# Tuning a helical minibinder against NusB

NusB is a bacterial transcription antitermination protein, and the version here comes from Rhodospirillales. The site of interest spans several helices and their neighboring loops, mixing nonpolar and aromatic side chains with charged ones.

Target sequence: MSRPRTLSRVAAVQALYQSEHAQVSSETVIDQFVRHRLGSLPWQGGLEDGKMPEADVPLFTRIVRTATEQQDVVDGMITQALPESWPMTRLDPVLRAALRAGGAELWMSDGPPAKVVMNEYLDVAHGFFSGDEPRMLNGVLDRLAHLLRPAEFKSNAG

Starting binder: MSEYEKIVEHQKVFLRFLEFDSKNLGDKEGISKMIDFETEKLKEKLPDYPKEVKELIKEMDKFR

Every structure here is a model, and every verdict on binding is a prediction, with nothing measured. The 64-residue starting binder, which the model cannot place reliably on NusB, is the first working design. Each variant is built on the working design and compared with it.

## What does V13R do?

V13R comes out behind in the prediction and is dropped. It swaps a small nonpolar side chain in the binder's first helix for a long, charged one. Neither version has a dependable placement, so contacts cannot explain the drop.

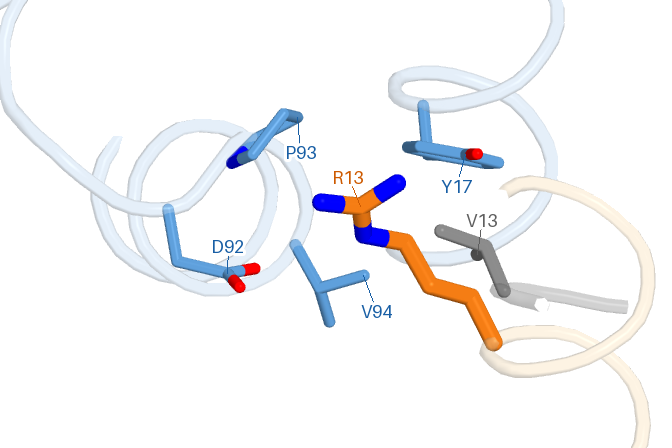
Binder V13R near target Y17, D92, P93 and V94, with the old side chain gray, the new one orange and target residues blue. Each close-up shows one of several predicted models, with close polar atoms joined by dashes; some don't hold up in repeat predictions, and the text doesn't count them.

## How does L25K/F37L fare?

With L25K/F37L, computed binding stays about level. The first helix gains a charge and the second loses an aromatic ring, but the placement remains uncertain. The starting sequence stays.

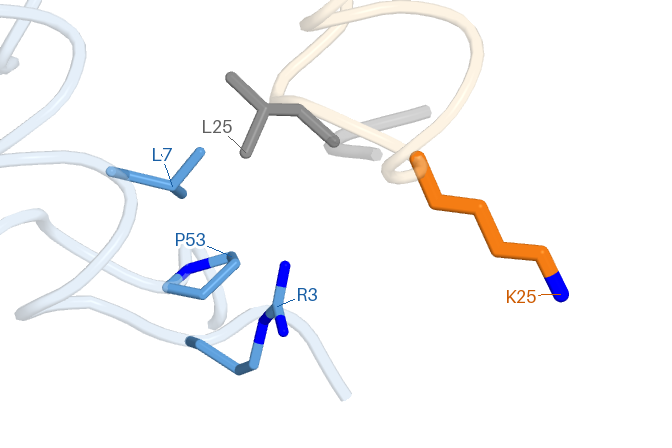
Binder L25K near target R3, L7 and P53.

## What about R16E/L25F?

R16E/L25F is predicted to weaken binding and is set aside. It reverses a charge and enlarges a nonpolar side chain, both in the first helix. With no trustworthy pose, neither substitution can be singled out.

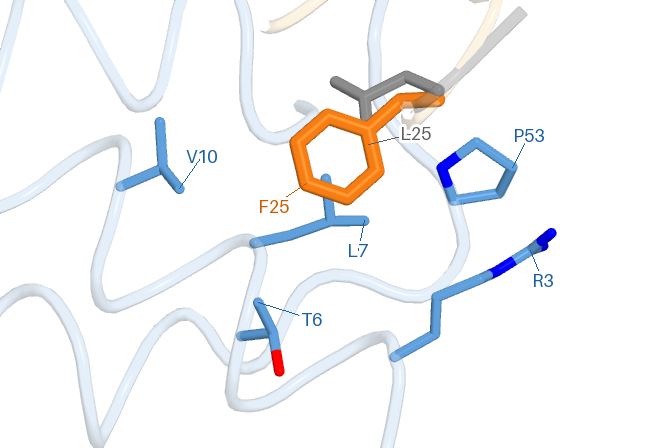
Binder L25F near target R3, T6, L7, V10 and P53.

## Where does K33L land?

K33L ranks about the same and is not kept. The model can now place the binder, with this second-helix leucine grazing target H36, but that brings no predicted gain.

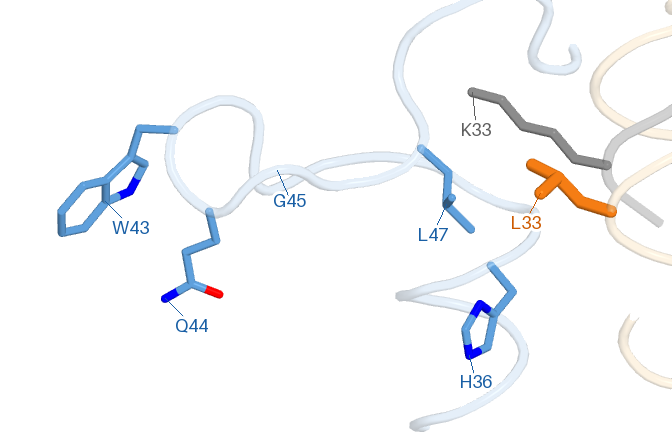
Binder K33L near target H36, W43, Q44, G45 and L47.

## What comes of K6A?

K6A leaves computed binding essentially unchanged and is not adopted. Trimming this first-helix lysine removes a positive charge, and the binder still has no settled position.

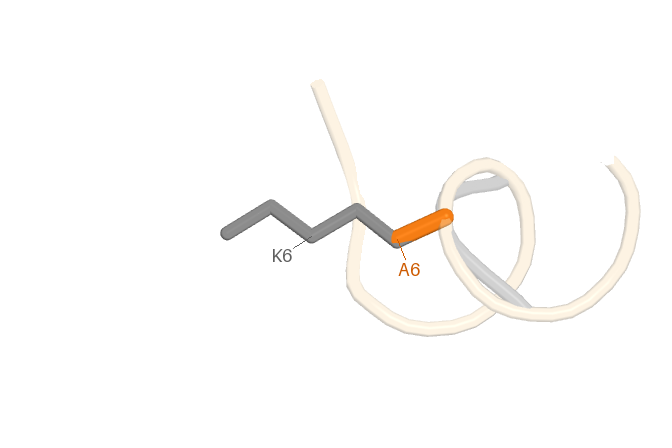
Binder K6A, with the old binder laid onto the new pose and no target residue close enough to draw.

## How does R16L compare?

R16L ranks worse, so the binder keeps its arginine. Leucine suits a helix but lacks arginine's charge and reach. Both poses are too uncertain to show which loss matters.

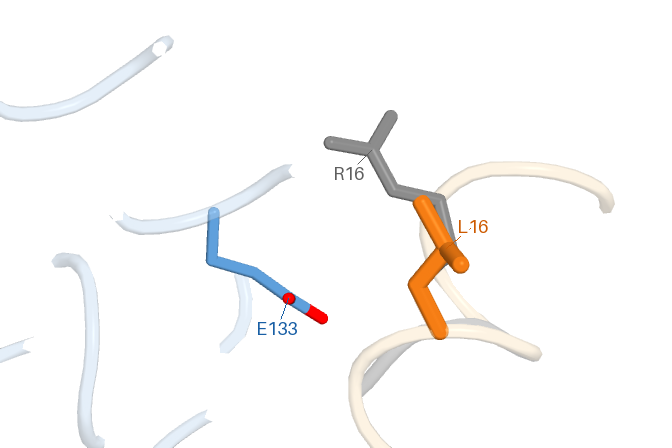
Binder R16L near target E133, with the old binder laid onto the new pose.

## What happens with K6L/F14I?

K6L/F14I comes out ahead in the prediction and becomes the working design. The binder now has a credible placement, in which L6 brushes target H21 and I14 has no consistent partner on NusB.

Alanine at position 6 makes no difference, so simply removing the charge seems insufficient. Leucine's larger nonpolar surface may help, or I14 may change how the first helix sits within the binder. The pair shares the credit.

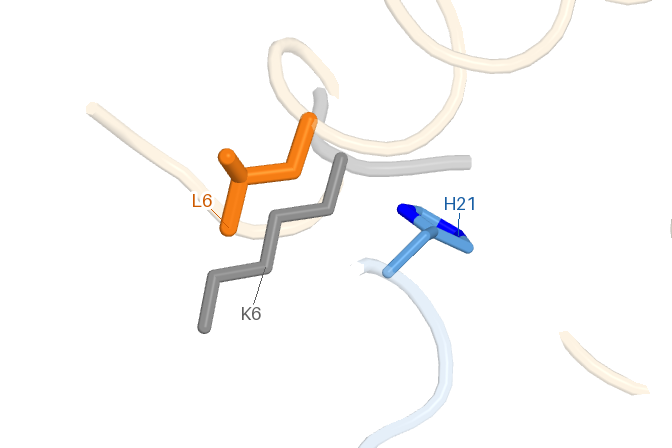
Binder K6L near target H21.

## What does R16M/M34Q do?

Computed binding goes down with R16M/M34Q, which is discarded. In the working design, binder R16 forms a salt bridge with target D92 and rests against V94, while M34 in the second helix lies against target R37.

The variant has no reliable pose. Methionine cannot replace the salt bridge, a plausible cost, though the more polar Q34 may also contribute.

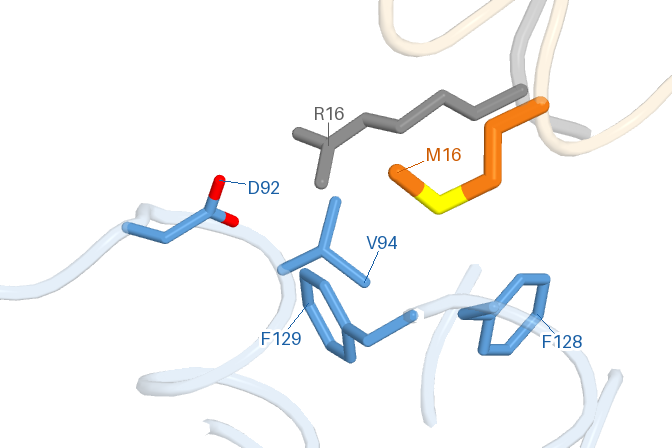
Binder R16M near target D92, V94, F128 and F129.

## And V13L/G30A?

V13L/G30A ranks far worse and is not carried forward. Binder V13 nestles against target Y17 and V94, while G30 in the second helix makes no lasting target contact. After the substitutions, the placement becomes uncertain. Leucine may be too large for the valine's space, although adding a methyl group at position 30 could also disturb the binder.

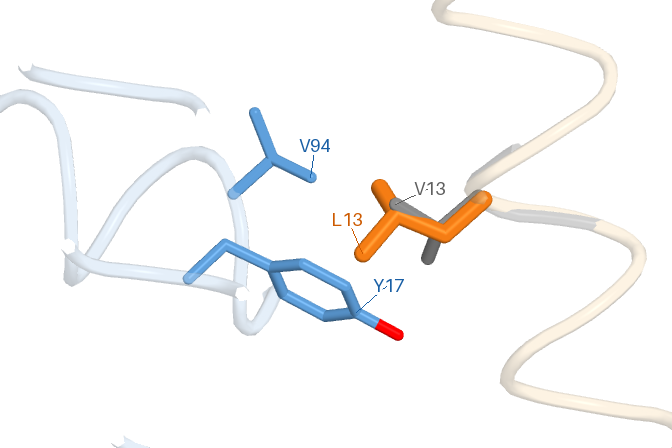
Binder V13L near target Y17 and V94, with the variant laid onto the earlier design's pose.

## How does N24A/E29K fare?

N24A/E29K is roughly a tie in the prediction, and the working design stands. At the end of the first helix, position 24 trades a glancing contact with target R3 for one with L7. Position 29 in the second helix, previously without a steady partner, forms a salt bridge with target D49.

The pose shifts, and binder E38 also pairs with target R37. Exposed salt bridges compete with water, which may explain why these bring no net gain.

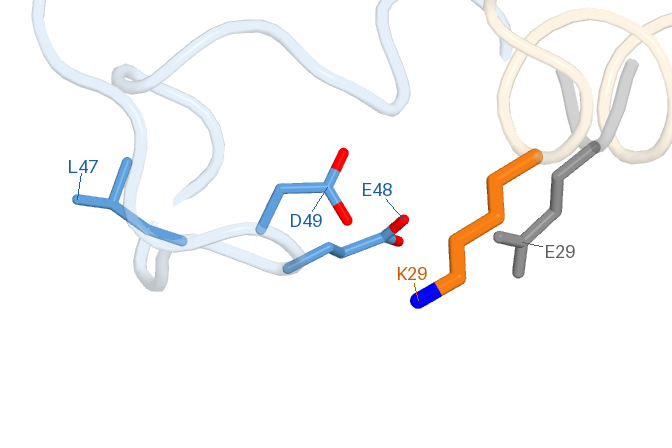
Binder E29K near target L47, E48 and D49.

## What about V13F/D27E?

V13F/D27E is predicted to weaken binding sharply and is dropped. A bulky ring replaces the valine beside target Y17 and V94, and the model can no longer position the binder with confidence. Loop residue D27 has no steady target contact to lose.

The D27E substitution is not tested separately, but arginine, leucine and phenylalanine at position 13 all appear in losing variants, suggesting limited room there.

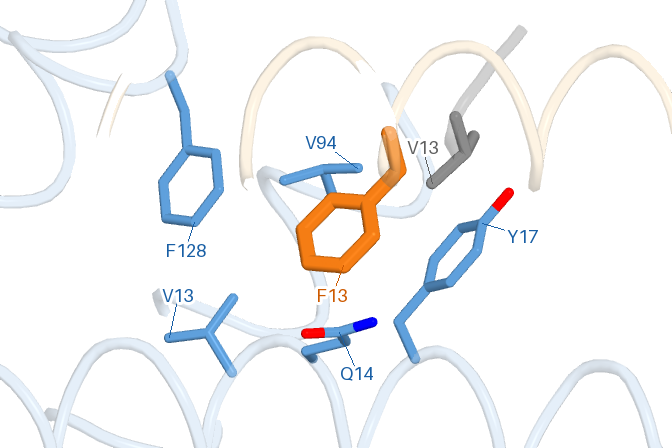
Binder V13F near target V13, Q14, Y17, V94 and F128.

## Where does D27P/F37R land?

D27P/F37R barely moves computed binding and is not kept. The pose shifts, and the new loop proline settles against target P42. Meanwhile, position 37 loses its light contact with target Q32, and the arginine finds no regular partner. The gain and loss may offset each other.

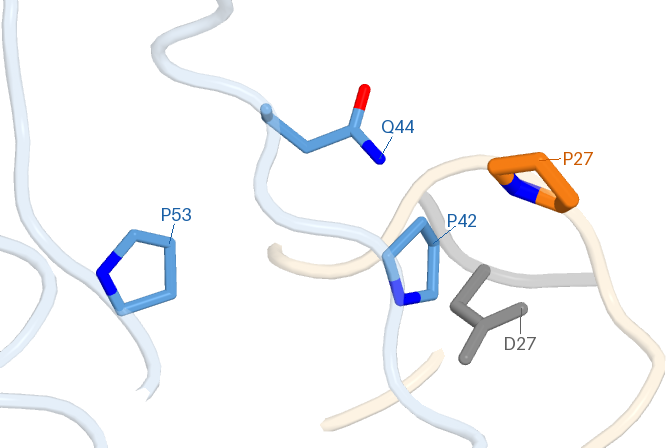
Binder D27P near target P42, Q44 and P53.

## What comes of D21L?

D21L ranks far better and becomes the working design. The aspartate, in the first helix, hydrogen-bonds to target Q14. The leucine gives up that bond and only skims target L7 and V10.

The larger change is a shift in pose. Binder F17 leaves target Y17 and meets target V10 and V13. Binder H10 gains packing against target Q18 but loses its hydrogen bond to H21, and binder V13 parts from target V94. Removing a charge beside this nonpolar patch probably lets the helix seat more favorably.

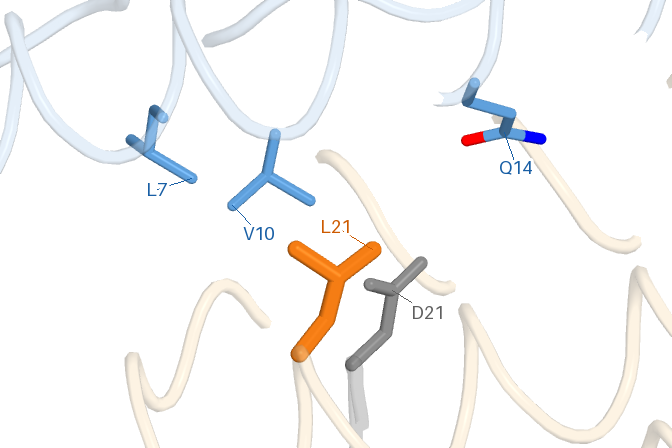
Binder D21L near target L7, V10 and Q14.

## How does R16F compare?

Computed binding falls steeply with R16F, so it is rejected. Binder R16 pairs with target D92 while lying against V94 and F128. Phenylalanine might seem suited to those nonpolar neighbors, yet it leaves the pose unresolved.

Every replacement tried here removes the positive charge, and every such variant ranks worse. The site appears to favor arginine's combination of a greasy stem and a charged tip.

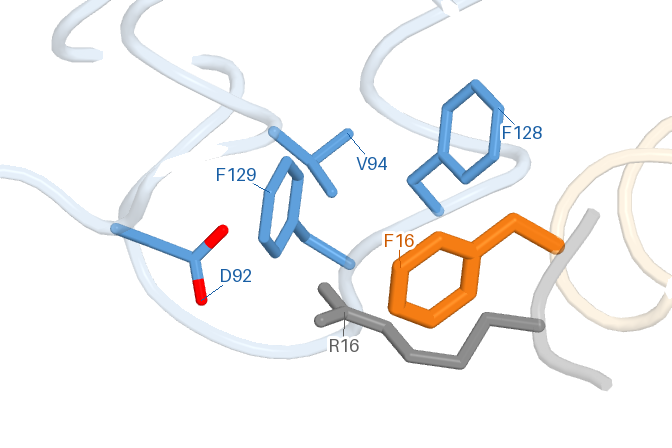
Binder R16F near target D92, V94, F128 and F129.

## What happens with H10N?

H10N comes out far behind in the prediction, and the histidine stays. From the first helix, binder H10 hydrogen-bonds to target Y17 and fits against Y17, Q18 and H21. Asparagine keeps only the H21 contact. Although it can form hydrogen bonds, it probably lacks the reach and flat surface of the ring.

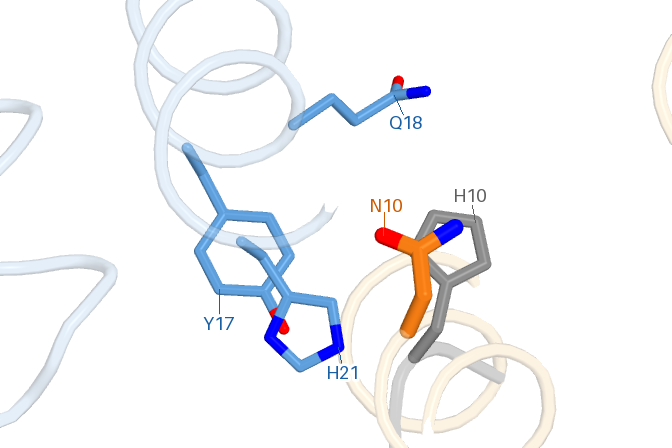
Binder H10N near target Y17, Q18 and H21.

## What does K33L/D61E do?

K33L/D61E is predicted to strengthen binding greatly and is kept. Binder K33 lies against target H36 and R37 and hydrogen-bonds to the G39 backbone. Leucine loses that bond and spreads light contacts across target H36, R37, L38, G39, G45 and L47. Binder E29 also gains a salt bridge with target K51.

Position 61, in the third helix, has no steady target contact either way. K33L alone is neutral in the starting sequence, so the gain may depend on the intervening substitutions, on D61E, or on both.

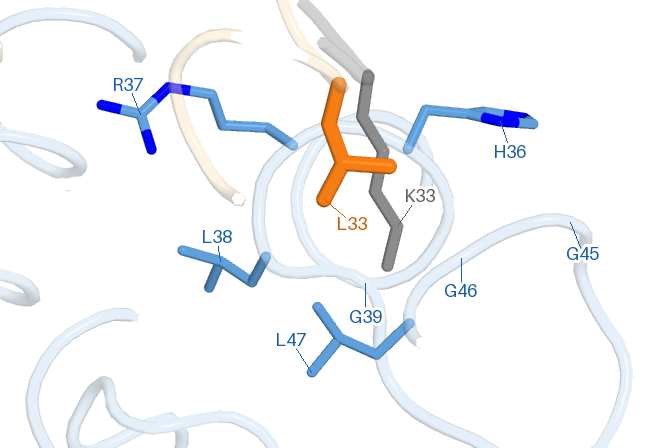
Binder K33L near target H36, R37, L38, G39, G45, G46 and L47.

## What NusB wants from a binder

The best design carries K6L/F14I/D21L/K33L/D61E. It ranks far better than the start, and its modeled interface is confident.

Final binder: MSEYELIVEHQKVILRFLEFLSKNLGDKEGISLMIDFETEKLKEKLPDYPKEVKELIKEMEKFR

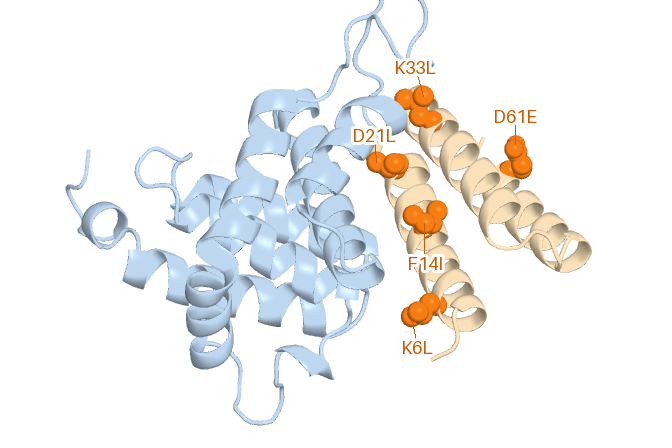
The final complex, with the target pale blue, the binder pale orange and side chains that differ from the start as orange spheres.

The binder's first helix carries most of the interface. The predictions favor histidine at position 10 and a compact valine at 13, both against target Y17, and arginine at 16 to pair with target D92. Binder F17 and F20 cover a largely nonpolar surface that includes target V10, V94, V124 and F128, though neither is varied here. Beside them, leucine is favored over aspartate at 21.

At the ends of this helix, the backbones of binder L6 and L25 hydrogen-bond to target H21 and R3, respectively. The second helix adds E29 against target L47 and K51, M34 against R37, and F37 against Q32 and H36. Leucines at binder positions 6 and 33 are favored in combination with other substitutions.

The predictions argue against enlarging position 13, losing the positive charge at 16 or replacing the ring at 10 with a small amide. They also caution against counting on extra surface salt bridges alone to improve a design.